Client: How does an antibody grip a surface where charged, polar and oily side chains sit together? My target is the chromosome partitioning protein ParB from Prevotella intermedia.

Target: MRKNNSIKKQEQGINQRDYIPNLSQTNSYLRGGKIWKAETLWKFAKKKQYPVKDLPLWSINIQDLPWRVGTLREFISECAAVHDSDLQYPIVLDDYGNVADGLHRIAKAFLLKKKSIKAIRLLEMPKEDDFVK

Starting Fv: VH: DVQLQESGPSLVKPSQTLSLTCSVTGDSIEKQRLSWIRKFPGNRLEYMGYVPFEWMEYYNPSLKSRISITRDTSKNQYYLDLNSVTTEDTATYYCANNNLKYWGQGTLVTVSA VL: DIVLTQSPATLSVTPGNSVSLSCRASQSVRTSLHWYQQKSHESPRLLIKYASELESGIPSRFRGRGRGTRFRLSINSVETEDFGMYFCQQSSYHPPTFGGGTKLEIK

Consultant: It has to cover oily groups while replacing the hydrogen bonds that buried polar groups lose with water. All structures and outcomes here come from computational predictions of the interface, not measurements. H: and L: mark the antibody's heavy and light chains, each numbered sequentially; unprefixed residues belong to ParB.

Client: What does H:p.Tyr50Val do in CDR-H2?

Consultant: It ranks better and becomes the running best. The starting design has no reliable pose, and H:Val50 makes no consistent target contact, so the contacts leave the gain unexplained.

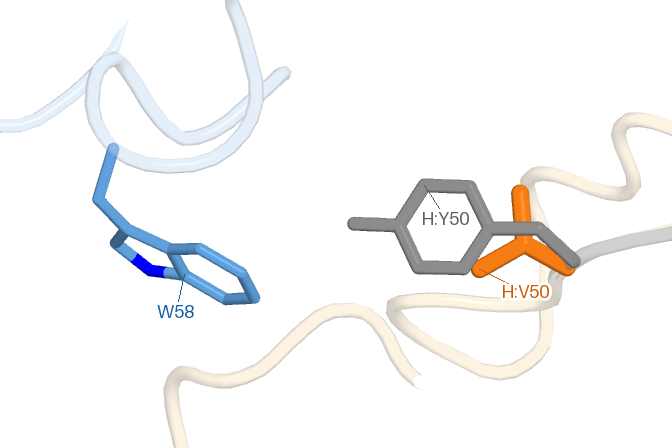
H:p.Tyr50Val with target Trp58; close-ups show old side chains in gray, new ones in orange and target residues in blue. These views use one predicted model apiece and draw its polar contacts as dashes; the text counts only contacts that most of the models share.

Client: What about H:p.Trp55Tyr with L:p.Tyr50Ser, in CDR-H2 and CDR-L2?

Consultant: That design ranks far worse and is dropped. H:Trp55 lies against Lys53, Asp54 and Leu55, while L:Tyr50 hydrogen-bonds to Asn61 and Asp64 and rests against Gln63. With both side chains smaller, no dependable pose emerges, and either change could be responsible.

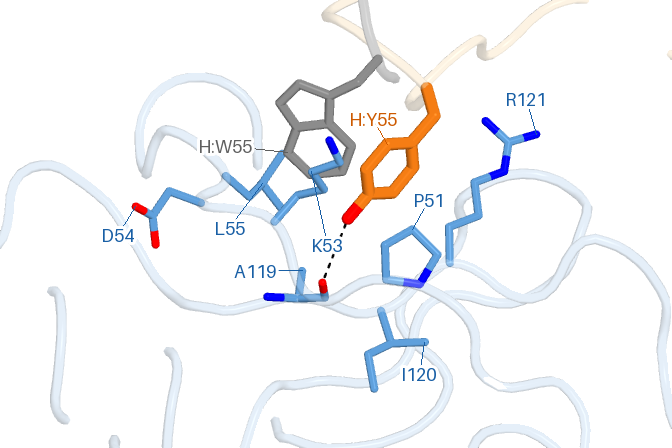
H:p.Trp55Tyr with target Lys53, Asp54, Leu55 and Arg121.

Client: Suppose CDR-H2 takes H:p.Met56Phe and H:p.Glu57Thr, and CDR-L3 takes L:p.Tyr93Gln.

Consultant: The trio is a predicted gain and carries forward. H:Met56 touches Leu55, Leu93 and Arg121; phenylalanine keeps both leucines and trades Arg121 for Lys53, Asp54 and Ala119. A ring plausibly suits this partly oily strand surface. H:Thr57 retains the backbone hydrogen bond to Arg121, and L:Gln93, like the tyrosine, only grazes the target. No single change can claim the credit.

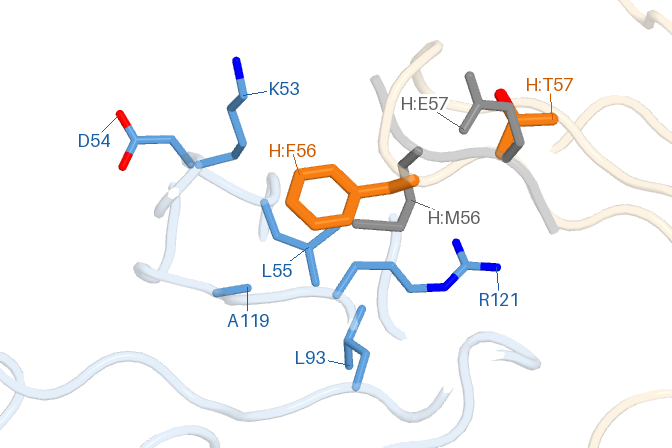
H:p.Met56Phe and H:p.Glu57Thr with target Leu55, Leu93, Ala119 and Arg121.

Client: How does H:p.Trp55Pro fare?

Consultant: It ranks about level, so tryptophan stays. H:Trp55 now contacts Pro51, Lys53 and Arg121; proline keeps Lys53 and hydrogen-bonds to Arg121 through its backbone. Meanwhile H:Phe56 shifts from Lys53 and Ala119 toward Ser59 and Ile60, and H:Arg33 loses its bond to Ser59. These effects may cancel.

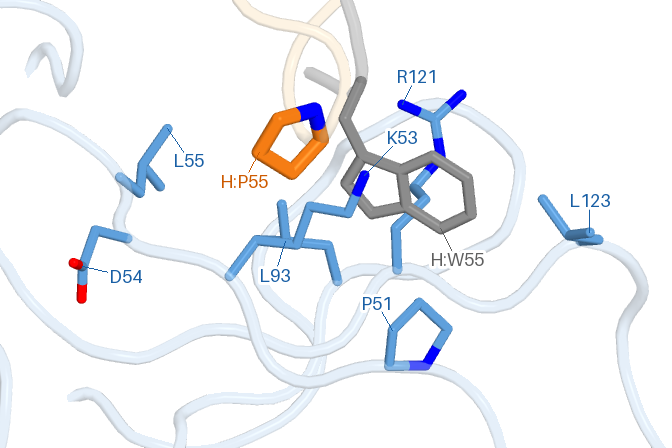
H:p.Trp55Pro with target Pro51, Lys53 and Arg121.

Client: And L:p.Ser92Leu in CDR-L3?

Consultant: It is predicted to bind far more weakly, so serine stays. Both residues merely brush Asp64, leucine also brushing Asn98. L:His94 gains a hydrogen bond to the Tyr96 backbone, but L:Arg30 loses its own to the Asp64 backbone. Extra bulk may disturb the fit around that aspartate.

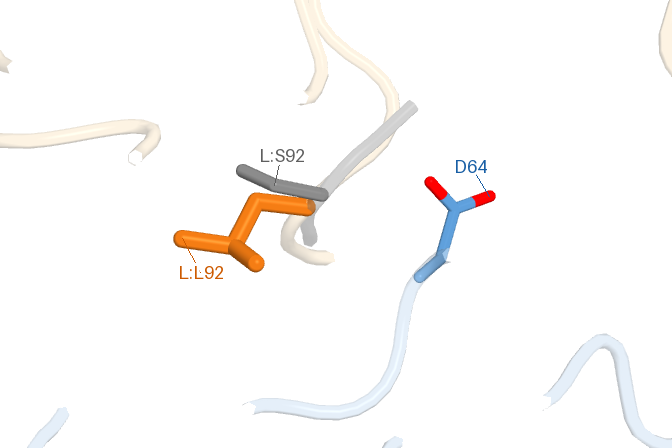
L:p.Ser92Leu with target Asp64.

Client: What happens with H:p.Pro52Ala in CDR-H2 plus L:p.Ser91Asp in CDR-L3?

Consultant: The pair is a large predicted loss and is discarded. H:Pro52 sits against Trp58 and Ser59, and L:Ser91 hydrogen-bonds to Asp64; afterward the pose is uncertain. Alanine offers less surface, and the new carboxylate could repel Asp64, but their effects cannot be separated.

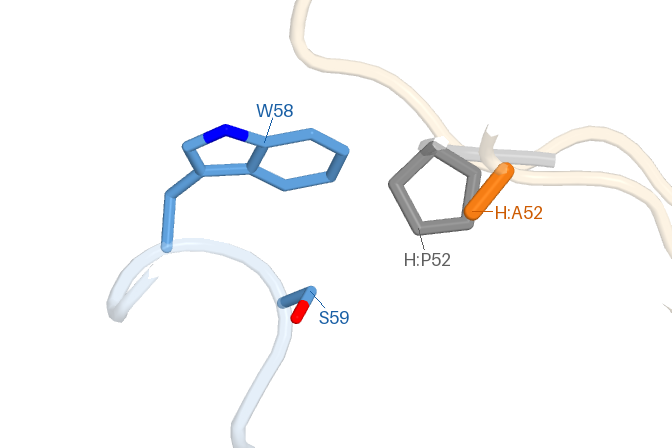
H:p.Pro52Ala with target Trp58 and Ser59.

Client: Where does H:p.Arg33Asn, in CDR-H1, land?

Consultant: Far below the running best, so arginine remains. H:Arg33 hydrogen-bonds to the Ser59 backbone, whereas the variant has no convincing pose. Asparagine can also donate hydrogen bonds, but probably lacks the reach.

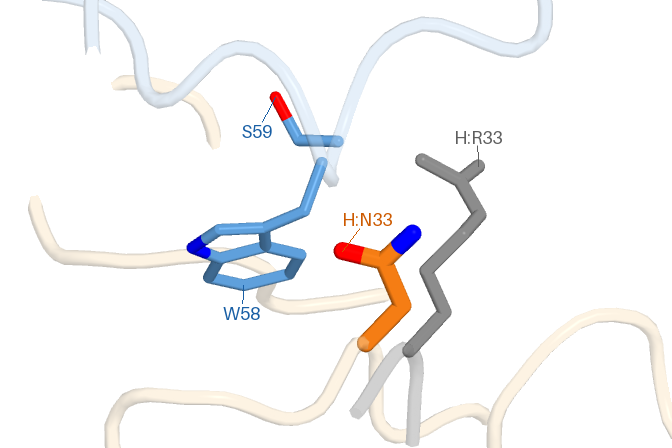
H:p.Arg33Asn with target Trp58 and Ser59.

Client: What about H:p.Pro52Gln on its own?

Consultant: It is expected to hurt badly and is set aside. Proline's contacts with Trp58 and Ser59 give way to an unsettled pose. A polar amide may be a poor partner for the face of Trp58.

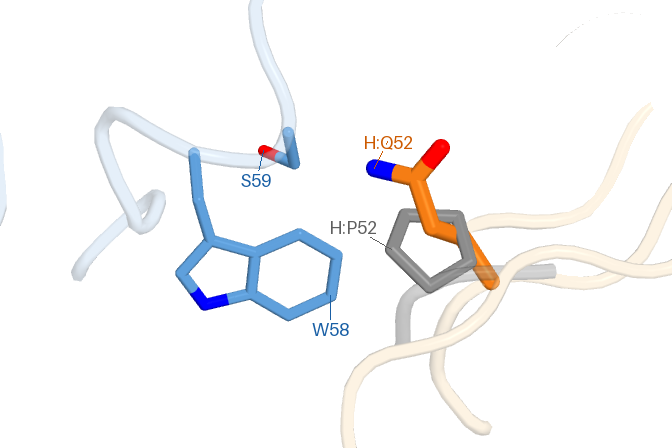
H:p.Pro52Gln with target Trp58 and Ser59.

Client: How does CDR-L3 respond to L:p.His94Val?

Consultant: The design ranks much worse, and histidine is retained. L:His94 nestles against Tyr96 and Asn98, its backbone hydrogen-bonding to Asn98. Valine yields no trustworthy pose; perhaps a short side chain that branches beside the backbone fits this target loop poorly.

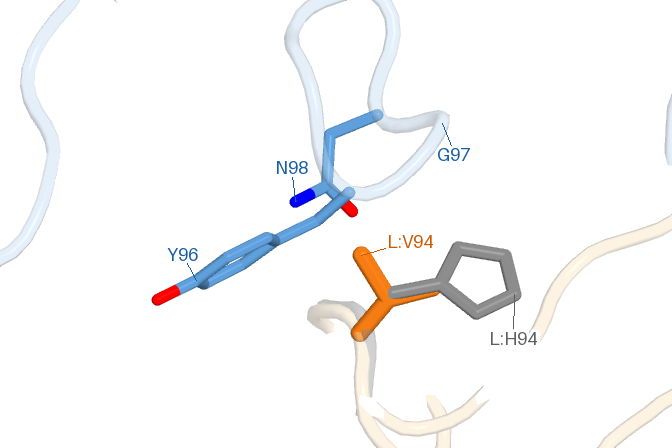
L:p.His94Val, laid onto the earlier design's pose, with target Tyr96, Gly97 and Asn98.

Client: And L:p.Ser32Leu in CDR-L1?

Consultant: It is predicted to destabilize the complex severely, so it is left out. L:Ser32 hydrogen-bonds to Asp64, and with leucine the pose becomes unreliable. Replacing the hydroxyl with hydrocarbon likely crowds the carboxylate while depriving it of a partner.

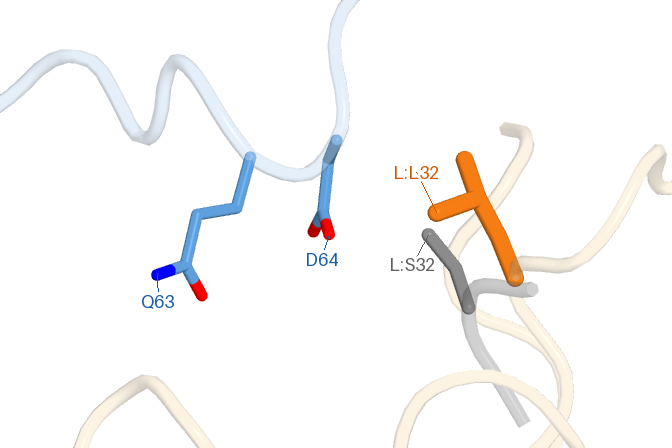
L:p.Ser32Leu with target Gln63 and Asp64.

Client: What do L:p.Tyr50Phe and L:p.Ser92Arg do together?

Consultant: They rank far worse, and neither is kept. No clear pose remains. Phenylalanine lacks the hydroxyl that L:Tyr50 offers Asn61 and Asp64, while arginine adds bulk where serine only skims Asp64. Either could account for the loss.

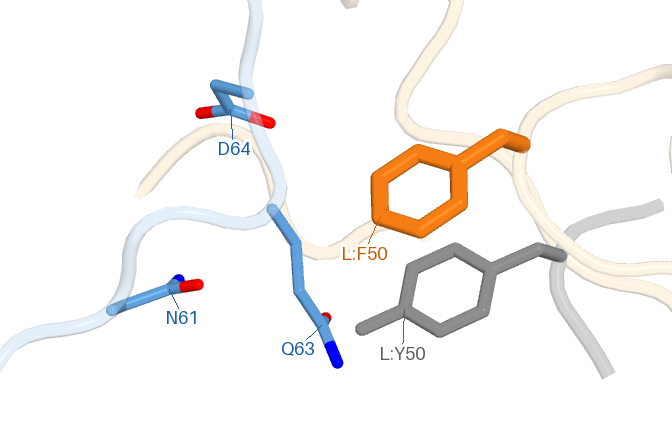
L:p.Tyr50Phe with target Asn61, Gln63 and Asp64.

Client: What about H:p.Tyr58Phe in CDR-H2 with H:p.Asn99Lys in CDR-H3?

Consultant: This design is predicted to bind more tightly and becomes the running best. H:Tyr58 leans on Tyr96; phenylalanine covers Gly97 too, suggesting the hydroxyl is dispensable. H:Asn99 hydrogen-bonds to Asn61, whereas lysine finds no stable partner. The contacts do not settle which change helps.

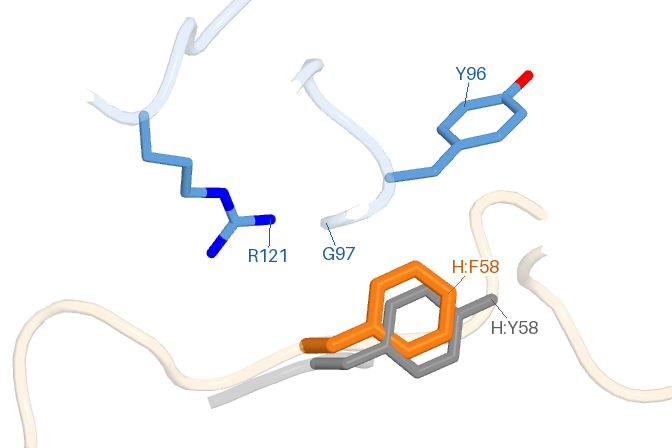
H:p.Tyr58Phe with target Tyr96, Gly97 and Arg121.

Client: How do H:p.Pro52Leu and L:p.His94Met compare with that?

Consultant: Together they are expected to help, and both carry forward. In the running best, H:Pro52 has lost consistent target contact; leucine reaches Trp58 and Ser59, though H:Arg33 stops packing there. L:Met94 gives up histidine's packing and hydrogen bond with Tyr96 but preserves both with Asn98. Leucine is oilier than glutamine, and methionine longer and more flexible than valine, which may explain the contrast with those designs, though neither change is isolated.

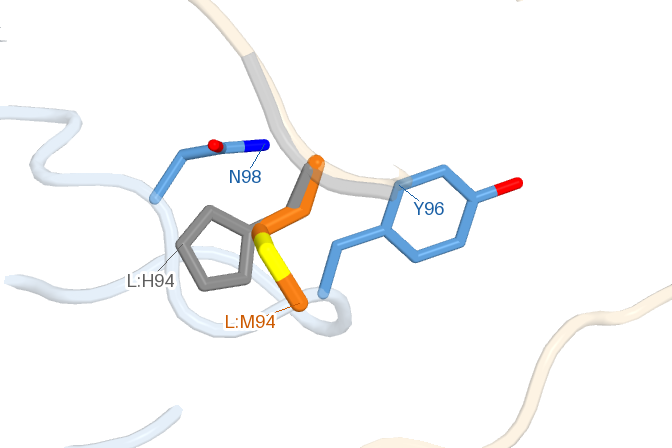
L:p.His94Met with target Tyr96 and Asn98.

Client: What does L:p.Gln93Asn do?

Consultant: It brings a steep predicted loss, so glutamine stays. L:Gln93 now rests against Arg31, while asparagine holds no lasting contact. The amide is the same but the side chain is one carbon shorter, so reach seems to matter.

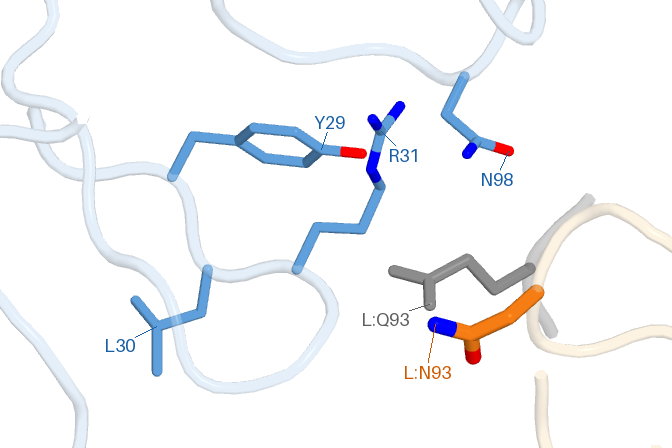
L:p.Gln93Asn with target Tyr29, Leu30, Arg31 and Asn98.

Client: And H:p.Trp55Gln together with L:p.Arg30Trp in CDR-L1?

Consultant: That combination ranks much worse and is dropped. H:Trp55 contacts Lys53 and Leu55, while L:Arg30 hydrogen-bonds to the Asp64 backbone and lies along Pro66. The variant has no credible pose. Tryptophan may be unable to mimic arginine's flexible reach, but the glutamine could equally be responsible.

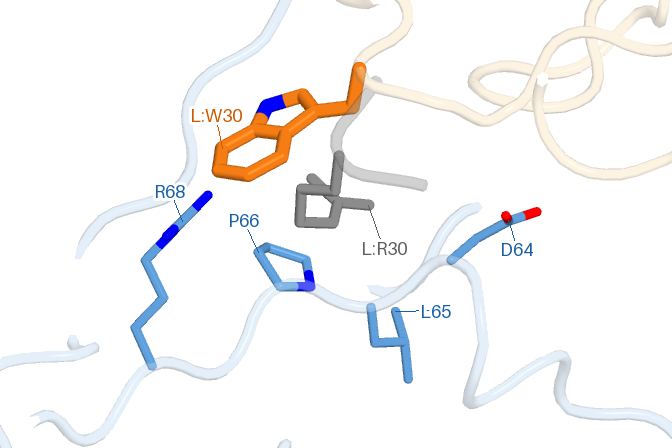
L:p.Arg30Trp with target Asp64, Leu65, Pro66 and Arg68.

Client: What does H:p.Trp55Pro do in the present background?

Consultant: It is predicted to stabilize the complex and is kept. Proline retains tryptophan's Lys53 contact, gives up Leu55, and adds packing and a backbone hydrogen bond with Arg121. This time H:Phe56 gains Lys53 and Ala119 instead of losing them. H:Arg33 also packs on Ser59 again, although H:Leu52 leaves it and L:Pro95 leaves Tyr96. Proline's value apparently depends on how its neighbors settle.

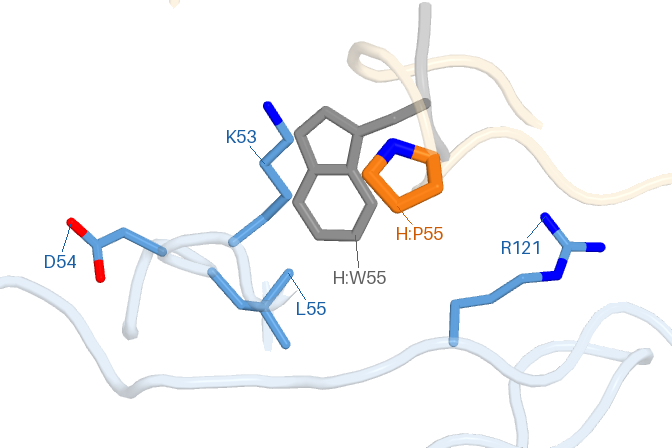
H:p.Trp55Pro with target Lys53, Asp54, Leu55 and Arg121.

Client: Which design is best overall?

Consultant: That last one, which ranks far better than the start and has a confidently predicted interface.

Final Fv: VH: DVQLQESGPSLVKPSQTLSLTCSVTGDSIEKQRLSWIRKFPGNRLEYMGVVLFEPFTFYNPSLKSRISITRDTSKNQYYLDLNSVTTEDTATYYCANNKLKYWGQGTLVTVSA VL: DIVLTQSPATLSVTPGNSVSLSCRASQSVRTSLHWYQQKSHESPRLLIKYASELESGIPSRFRGRGRGTRFRLSINSVETEDFGMYFCQQSSQMPPTFGGGTKLEIK

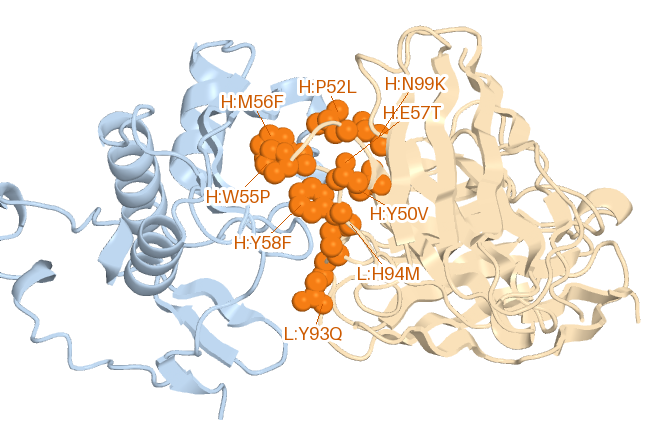
The whole final complex, with ParB pale blue, the antibody pale orange and side chains that differ from the start as orange spheres.

Client: So what does this target want from a binder?

Consultant: The predictions favor hydrogen-bond donors around Asp64: small hydroxyls at L:Ser32 and L:Ser91, the longer L:Tyr50, which also bonds to Asn61, and L:Arg30 reaching the target backbone. L:Glu53 adds a bond to Gln63.

From CDR-H2 they favor nonpolar cover: H:Leu52 on Trp58, H:Phe53 on Pro56, H:Phe56 over Leu55, Leu93 and Ala119, and H:Phe58 on Tyr96 and Gly97, with the backbones of H:Pro55 and H:Thr57 holding Arg121. Long side chains suit H:Arg33, bonded to Ser59, L:Met94, against Asn98, and L:Gln93.

They disfavor leucine at L:32 or L:92, glutamine at H:52, and shorter side chains at H:33, L:93 or L:94. Removing the L:Tyr50 hydroxyl, replacing L:Arg30 or putting an acid at L:91 also looks risky, though that evidence comes only from combined changes.